# Mutating a minibinder against a DNA methyltransferase

The target is a DNA methyltransferase from Actinomycetota.

Target sequence: MRDPSVRDERVLAVVSLVPPGNLVSYGDIAELLGECGFSCTARQVARALSEFGSSVPWWRVVQSGGTLAEQVLARARESLAAEGVVTDGRRVDLKGRRWHPDLDEVRAALAGSGLL

Starting binder sequence: LHILFFIRLYYRLRREVRERGSVSREEVEEEKRAFLRDVARSDKTEEQKREIARAAREVFRHLAREFFGSGEDRLSERIQAFAALYEAMRRAQ

The two are predicted to dock like this:
């Protein structure tokens, strides 16, 4: 209903960078933004994706410990399977598939989007 | 040429539907032409330009289905098209 804030746009931009077959937690996104100088909490990441995630690969963002949120499980499982990521119940291998970007790559994407 | 262009476009179109009941087909076609023009004039390699343009056309096709087509219910396909575009742009150095 509302328009995305600059914080929401930063979250969406970073999530858009997660490669297929890779995973991050909500906290990982918040930490990456924090390392770029932008205060962000995992709850704020979750809110941004809940409200505005329909244009980004939201299924690559999971709860800490590798757990998928119950309400999106079926759709996330389908998208993850297409990328070769196996789910076991609600769980995925976050540790084995964790995205570890170069911070300069993240900064460059934010700069190119006018978000620095 | 940036990732947020499409995110912002999508939510602007959503707002226009909410506020005006529909979205101008000509407006979306103009956005498509402008983006493809920017790709062509960018300093990317020719291969990168082709990959980004191909992925962008897929995104615009899905936007047209959602906003102008009947039975637009392919959320997962549209998001996959966005994801492919973001990957092409990320791979472009």
């Amino acid at each position: 209903m509302r328009d995305p804030s600059v914080r929401d746009e930063r979250v969406l931009a970073v999530v858009s960078l997660v490669p297929p077959g890779n995973l991050v937690s909500y906290g990982d996104i918040a930490e990456l933004l924090g390392e770029c100088g932008f205060s962000c909490t995992a709850r704020q990441v979750a809110r941004a994706l809940s409200e505005f995630g329909s244009s980004v690969p939201w299924w690559r963002v999971v709860q800490s410990g590798g757990t998928l949120a119950e309400q999106v499980l079926a759709r996330a499982r389908e998208s993850l399977a297409a990328e070769g990521v196996v789910t076991d119940g609600r769980r995925v291998d976050l540790k084995g598939r964790r995205w570890h970007p170069d911070l300069d790559e993240v900064r460059a994407a934010l700069a190119g989007s006018g978000l620095l | 040429l940036h990732i947020l262009f499409f995110i912002r476009l999508y939510y602007r179109l959503r707002r226009e539907v909410r506020e005006r009941g529909s979205v101008s087909r000509e407006e979306v076609e103009e956005e498509k032409r402008a983006f493809l023009r920017d790709v062509a004039r960018s300093d990317k390699t020719e291969e990168q330009k082709r990959e980004i343009a191909r992925a962008a056309r897929e995104v615009f096709r899905h936007l047209a289905r959602e906003f102008f087509g009947s039975g637009e219910d392919r959320l997962s396909e549209r998001i996959q098209a966005f994801a492919a575009l973001y990957e092409a742009m990320r791979r472009a150095q």

Every structure and binding outcome here is a prediction from a modeled interface, not a measurement.

## L4F/L75R

The starting binder is the first parent, the design a mutant must beat. Its Leu4, in helix 1, rests against target Glu9, Ser113 and Leu115, while Leu75, in helix 4, grazes target Ser54 and Arg75. Would you expect L4F/L75R to loosen the binder's hold?

Result: Yes, the predicted hold loosens greatly, and the parent stays. No reliable bound arrangement emerges. The phenyl ring may be too bulky, or the new arginine may repel target Arg75, but the two effects cannot be separated.

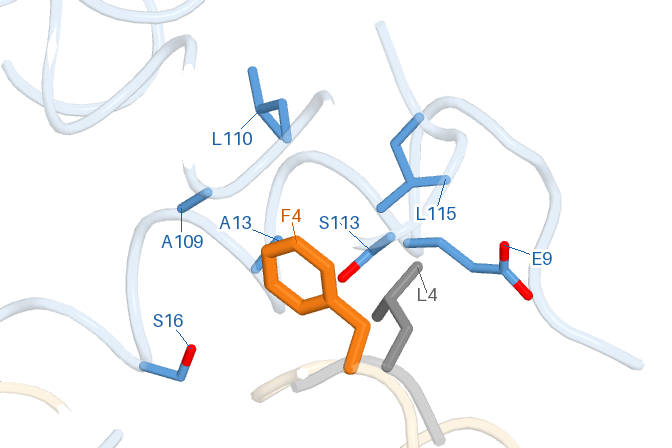
L4F, with the old side chain gray, the new one orange, and target residues including Glu9, Ser113 and Leu115 blue. These views use one predicted model apiece and draw its polar contacts as dashes; only those that persist from model to model count as bonds in the text.

## L4T

Binder Leu4, lying against target Glu9, Ser113 and Leu115, becomes the smaller, more polar threonine. Does L4T lose affinity?

Result: No, predicted affinity is about the same, and the parent is kept. Thr4 touches target Ala13 and Ser113. Binder Arg8 gains a hydrogen bond to the backbone of target Ser113, while binder Ile3 leaves target Ser16. The site seems to accept a modest, uncharged side chain.

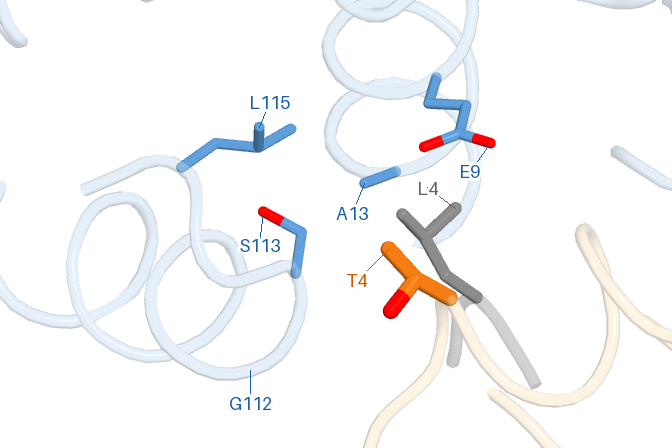
L4T beside target Glu9, Ala13, Ser113 and Leu115.

## R8V

Binder Arg8, in helix 1, lies against target Glu9 and forms a salt bridge with it. Would R8V bind less well than the parent?

Result: Yes, it is predicted to bind far less well and is dropped. Its placement on the target is uncertain. Short, neutral valine cannot form a salt bridge, which probably contributes.

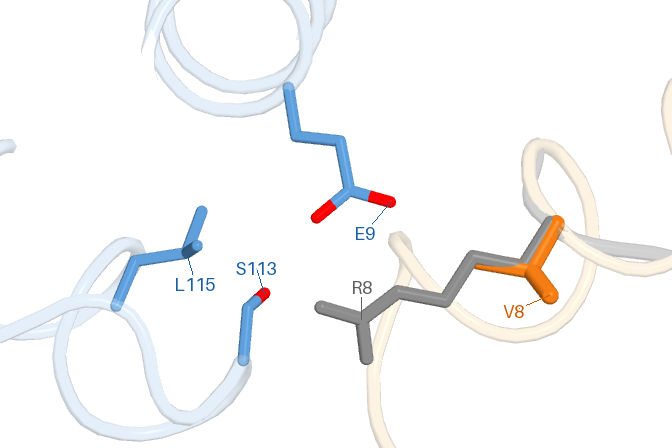
R8V overlaid on the parent's pose, near target Glu9, Ser113 and Leu115.

## R8K

Lysine retains the positive charge that binder Arg8 offers target Glu9. Would you expect R8K to loosen the hold?

Result: Yes, the modeled hold is much looser, so Arg8 stays. Again there is no dependable pose. Charge alone appears insufficient, and the site may need arginine's reach and its flat guanidinium group, which can donate several hydrogen bonds.

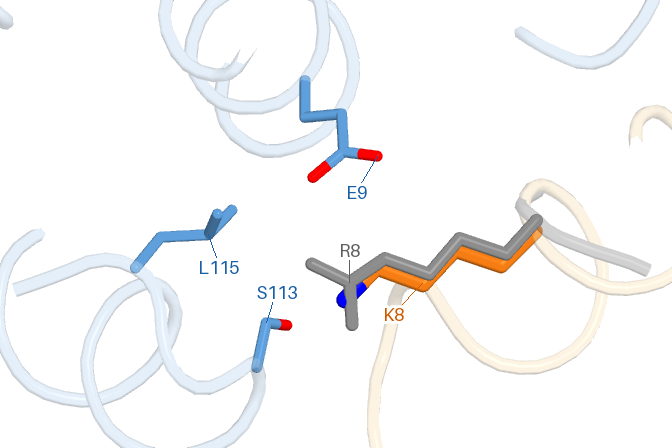
R8K beside target Glu9, Ser113 and Leu115.

## Y11M

Binder Tyr11, in helix 1, nestles against target Pro4 and Phe52 and hydrogen-bonds to the target's Ser54 and Phe52 backbone. Does Y11M lose affinity?

Result: Yes, predicted affinity falls sharply, and the mutant is set aside. The complex cannot be modeled with confidence. Flexible methionine has neither a ring nor a hydroxyl, so it likely gives up both aromatic packing and hydrogen bonding.

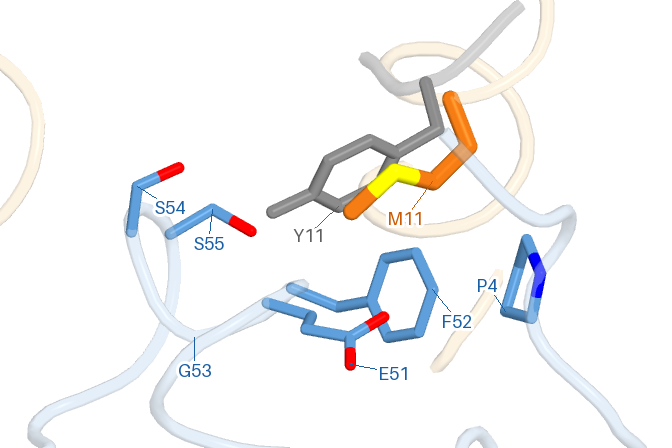
Y11M near target Pro4, Phe52 and Ser54.

## R78L/F82Y

In binder helix 4, Arg78 hydrogen-bonds to the backbone of target Ser54, and Phe82 leans on target Ser55. Would R78L/F82Y bind less well than the parent?

Result: Yes, far less well in the prediction, so the parent stands. No clear binding mode emerges. Leucine's side chain cannot make the hydrogen bond, and tyrosine's added hydroxyl may fit poorly. Either could be responsible.

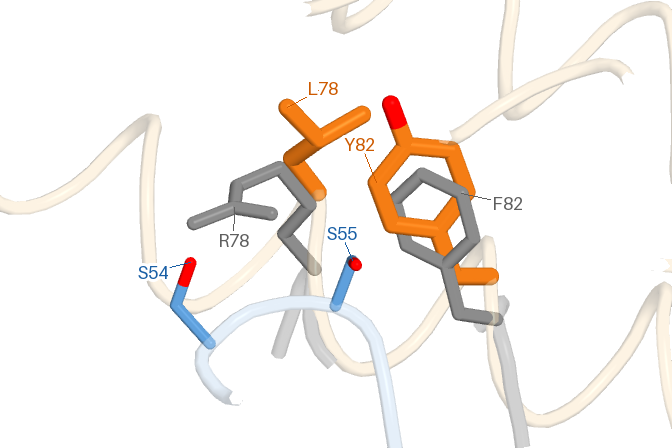
R78L and F82Y beside target Ser54 and Ser55.

## Y11F/R78L

Binder Tyr11, which contacts target Pro4, Phe52 and Ser54, keeps its ring but sheds its hydroxyl. Binder Arg78, bonded to the backbone of target Ser54, becomes leucine. Would you expect this pair to loosen the hold?

Result: Yes, the predicted hold weakens greatly, and neither mutation is kept. The pose is unresolved. Removing hydrogen-bonding groups around target Ser54 is a plausible cause. Both mutants carrying R78L fare badly, so the tyrosine hydroxyl's own importance remains open.

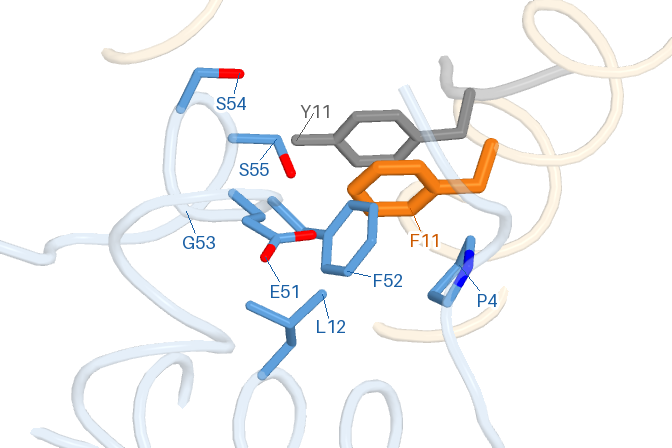
Y11F near target Pro4, Phe52 and Ser54.

## R8K/I79V

Binder Arg8 pairs with target Glu9, while Ile79, in helix 4, touches target Ser54 and Trp59. Does R8K/I79V lose affinity?

Result: Yes, computed affinity is lost, and the parent remains. The drop is milder than with R8K alone, so the smaller valine may offset some of the harm. Without a trustworthy pose, contacts cannot say how.

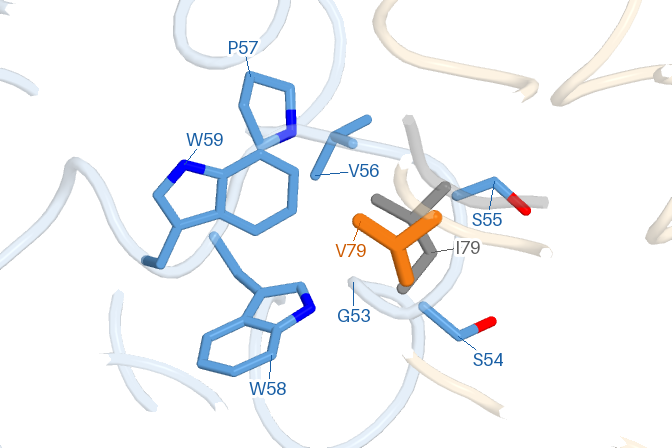
I79V near target Ser54, Ser55 and Trp59.

## A83Y/Y86L

In binder helix 4, Ala83 only brushes target Pro57 and Arg60. Binder Tyr86 covers target Ser16, Val56 and Pro57 and hydrogen-bonds to the backbone of target Ser55. Would A83Y/Y86L bind less well than the parent?

Result: Yes, predicted binding is far weaker, and the pair is discarded. The binder finds no convincing placement. A ring at position 83 may crowd the interface, or leucine may fail to replace Tyr86's packing and hydrogen bond.

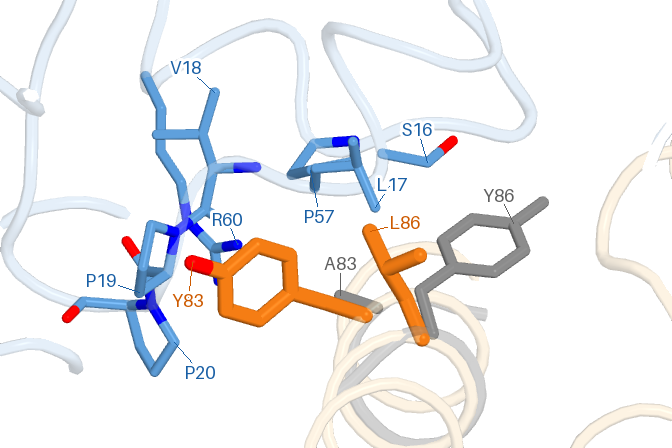
A83Y and Y86L overlaid on the parent's pose, near target Ser16, Pro57 and Arg60.

## M89Q

Binder Met89, in helix 4, has no lasting contact with the target. Glutamine is similar in length but polar. Would you expect M89Q to loosen the hold?

Result: No, the predicted hold tightens greatly, and this mutant becomes the parent. Gln89 makes no steady contact either, but the binder shifts on the target. Binder Leu4 trades target Ser113 and Leu115 for Leu12, binder Ile7 gains target Ser55, and binder His2 leaves target Gly112. Binder Arg8 adds a hydrogen bond to the backbone of target Ser113. The benefit is presumably indirect, perhaps through how the helices settle together.

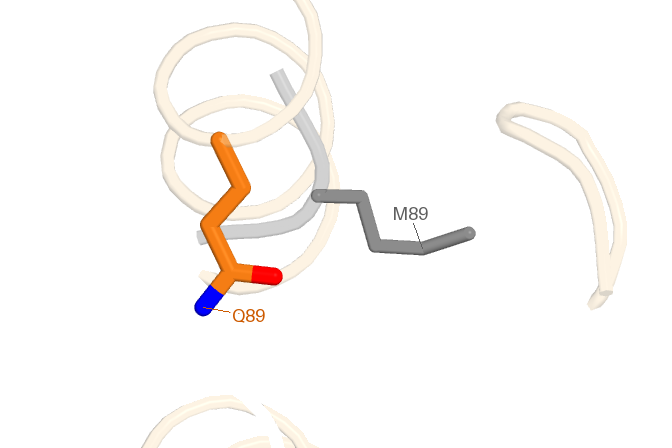
M89Q, with the old binder overlaid on the new pose and no target residue close enough to draw.

## S76F/R91N

In the new parent's helix 4, Ser76 touches and hydrogen-bonds to target Ser54, and Arg91 hydrogen-bonds to the backbone of target Leu17. Does S76F/R91N lose affinity?

Result: Yes, predicted affinity drops steeply, and the parent stays. Phe76 lies against target Ser54 and Ser55, while Asn91 only skims target Glu105. Both hydrogen bonds are gone, and the added packing apparently cannot compensate, though neither mutation can be blamed alone.

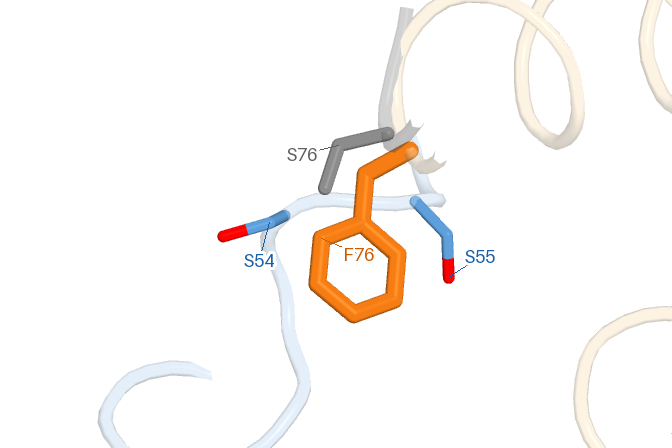
S76F beside target Ser54 and Ser55.

## E87M

Binder Glu87, in helix 4, sits near another negative charge, target Glu105. Would the neutral E87M mutant bind less well than the parent?

Result: No, it is expected to bind about as well, and it is not adopted. Met87 touches target Leu17, but binder Arg90 loses its salt bridge to target Glu105. Binder Ile3 and Gln80 also leave target Ser16 and Val56, respectively. These losses may cancel the relief from repulsion.

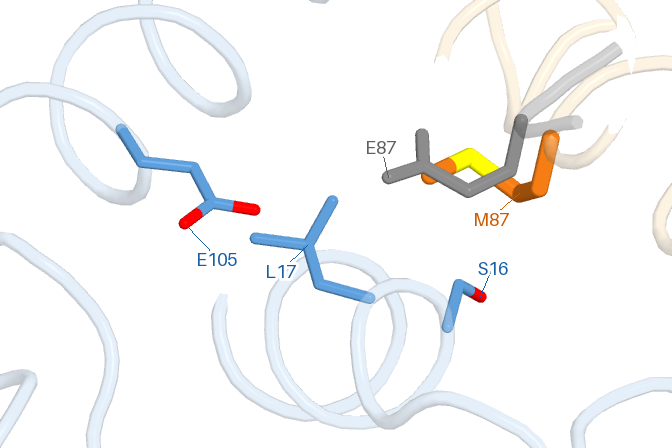
E87M near target Ser16, Leu17 and Glu105.

## R25V

Binder Arg25 sits in helix 2 and makes no consistent target contact. Would you expect R25V to loosen the hold?

Result: No, the modeled hold tightens, and R25V joins M89Q in the parent. Val25 is also away from the interface, and the contacts do not explain the gain.

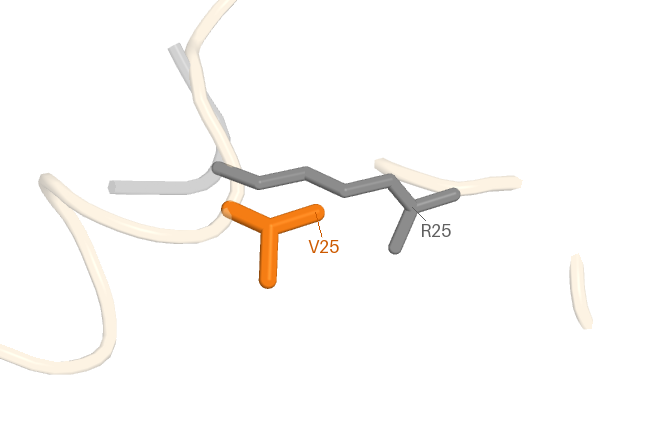
R25V, with no target residue close enough to draw.

## I79H/A83L

In this parent, binder Ile79 rests on target Ser55, while Ala83, one helical turn along, has no stable target partner. Does I79H/A83L lose affinity?

Result: Yes, much of the predicted affinity is lost, and the parent is retained. The binder shifts: His79 touches target Pro57 and hydrogen-bonds to the target's Arg60 and Ser16 backbone, while Leu83 meets target Pro20. Binder Leu4 and Ile7 lose target Leu12 and Ser55, respectively. The new hydrogen bonds seem to come at the price of a poorer overall fit.

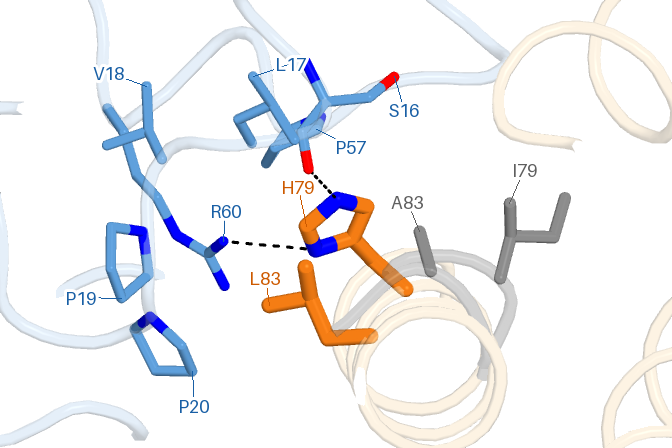
I79H and A83L near target Ser16, Pro20, Pro57 and Arg60, with the old binder overlaid on the new pose.

## K44F/A83L

Neither binder Lys44, in a loop, nor binder Ala83 touches the target consistently. Both become more hydrophobic. Would K44F/A83L bind less well than the parent?

Result: No, it is predicted to bind better, and both mutations enter the parent. Leu83 reaches target Val56 as binder Gln80 lets go of it, and binder Ile3 gains target Ala13. Phe44 stays off the interface. Hydrophobic packing on Val56 is a plausible reason, but an indirect contribution from Phe44 cannot be excluded.

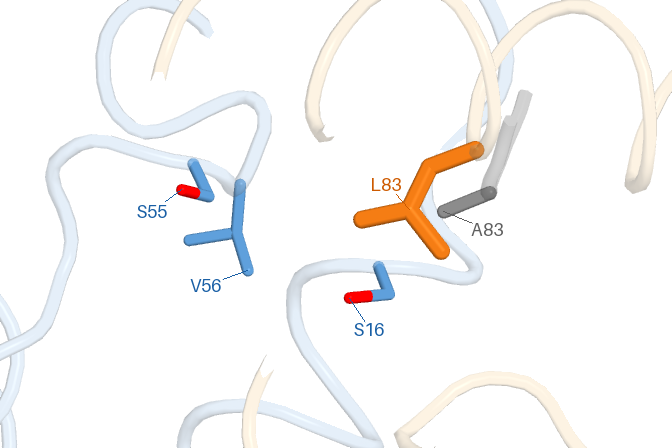
A83L near target Ser16, Ser55 and Val56.

## I79H

Binder Ile79 still rests on target Ser55, and Leu83 is now part of the parent. Would you expect I79H alone to loosen the hold?

Result: Yes, the computed hold loosens greatly, so Ile79 stays. His79 lies against target Val56 and Pro57, and the binder shifts. Its His2, Leu4 and Ile7 lose target Ser113, Leu12 and Ser55, respectively. The polar ring probably cannot sit where isoleucine does, which suggests that histidine also drives the loss in I79H/A83L.

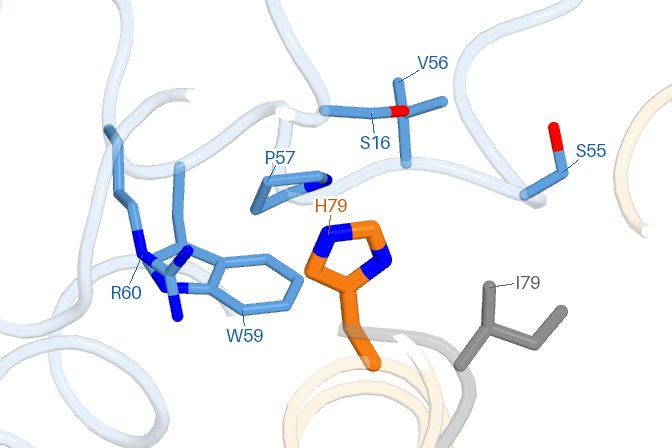
I79H near target Ser55, Val56 and Pro57, with the old binder overlaid on the new pose.

## L4D

Binder Leu4 now sits among target Glu9, Leu12 and Ala13. Aspartate has a similar shape but carries a negative charge. Does L4D lose affinity?

Result: Yes, the predicted loss is large, and Leu4 is kept. No credible pose emerges. A carboxylate would likely repel target Glu9 and be costly to bury against nonpolar neighbors, problems that neutral threonine largely avoids.

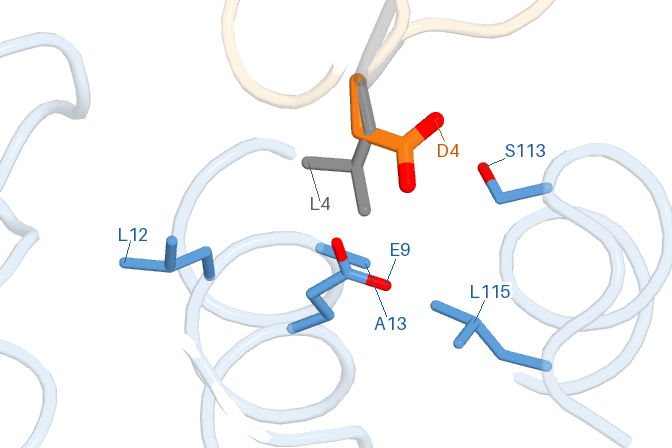
L4D overlaid on the parent's pose, near target Glu9, Leu12 and Ala13.

## V39I

Binder Val39, in helix 2, has no regular contact with the target. Isoleucine adds one carbon. Would V39I bind less well than the parent?

Result: No, predicted binding is about equal, and the parent stays. Ile39 remains off the interface. Binder Tyr11 gains target Met1, and binder Arg91 exchanges contact with target Pro19 for a salt bridge to target Glu105, apparently with no net benefit.

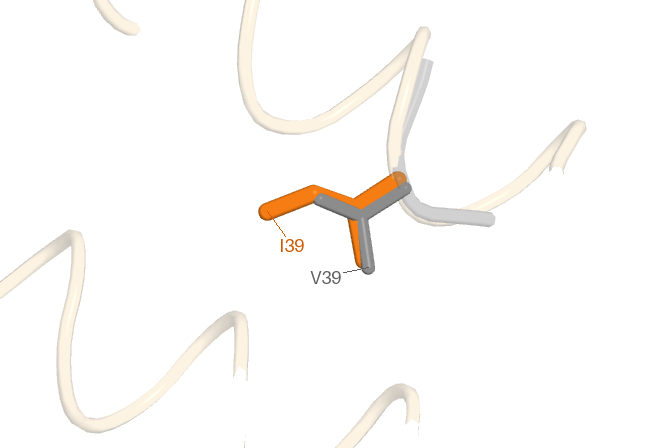
V39I, with no target residue close enough to draw.

## The design carrying R25V/K44F/A83L/M89Q

The best design overall carries these four mutations. It is predicted to bind far better than the starting binder, and its interface is modeled with confidence.

Final binder sequence: LHILFFIRLYYRLRREVRERGSVSVEEVEEEKRAFLRDVARSDFTEEQKREIARAAREVFRHLAREFFGSGEDRLSERIQAFLALYEAQRRAQ

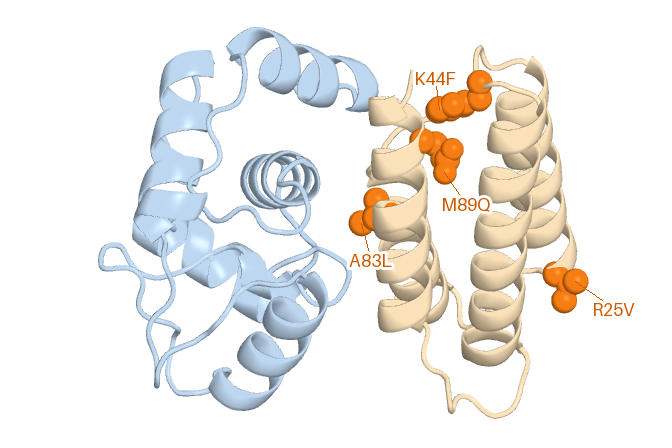
The whole final complex, with the target pale blue, the binder pale orange, and the side chains of R25V/K44F/A83L/M89Q as orange spheres.

## What this target wants from a binder

The predictions favor an interface carried by binder helices 1 and 4. On helix 1, they favor arginine at position 8, which bridges to target Glu9 and hydrogen-bonds to the backbone of target Ser113. Position 11 suits tyrosine, against target Pro4 and Phe52. Position 4 suits a modest, uncharged side chain, such as leucine against target Leu12 and Ala13. Binder Arg15 and Arg18 pair with target Asp3, though no mutant tests them.

On helix 4, the favored design places isoleucine at position 79 against target Ser55 and leucine at 83 against target Val56, although the gain with Leu83 is seen only alongside Phe44. Polar binder residues surround them: Ser76 and Gln80 meet target Ser54, Arg90 pairs with target Glu105, and Arg91 bonds to the backbone of target Leu17. Away from the interface, binder Gln89 and Val25 improve predicted binding for reasons that direct contacts do not reveal.

The predictions argue against aspartate at binder position 4, lysine or valine at 8, methionine at 11 and histidine at 79. Less certainly, because the evidence comes from paired mutations, they also discourage large rings at 4, 76 and 83 and the removal of side chains that hydrogen-bond to the target around Ser54 and Ser55.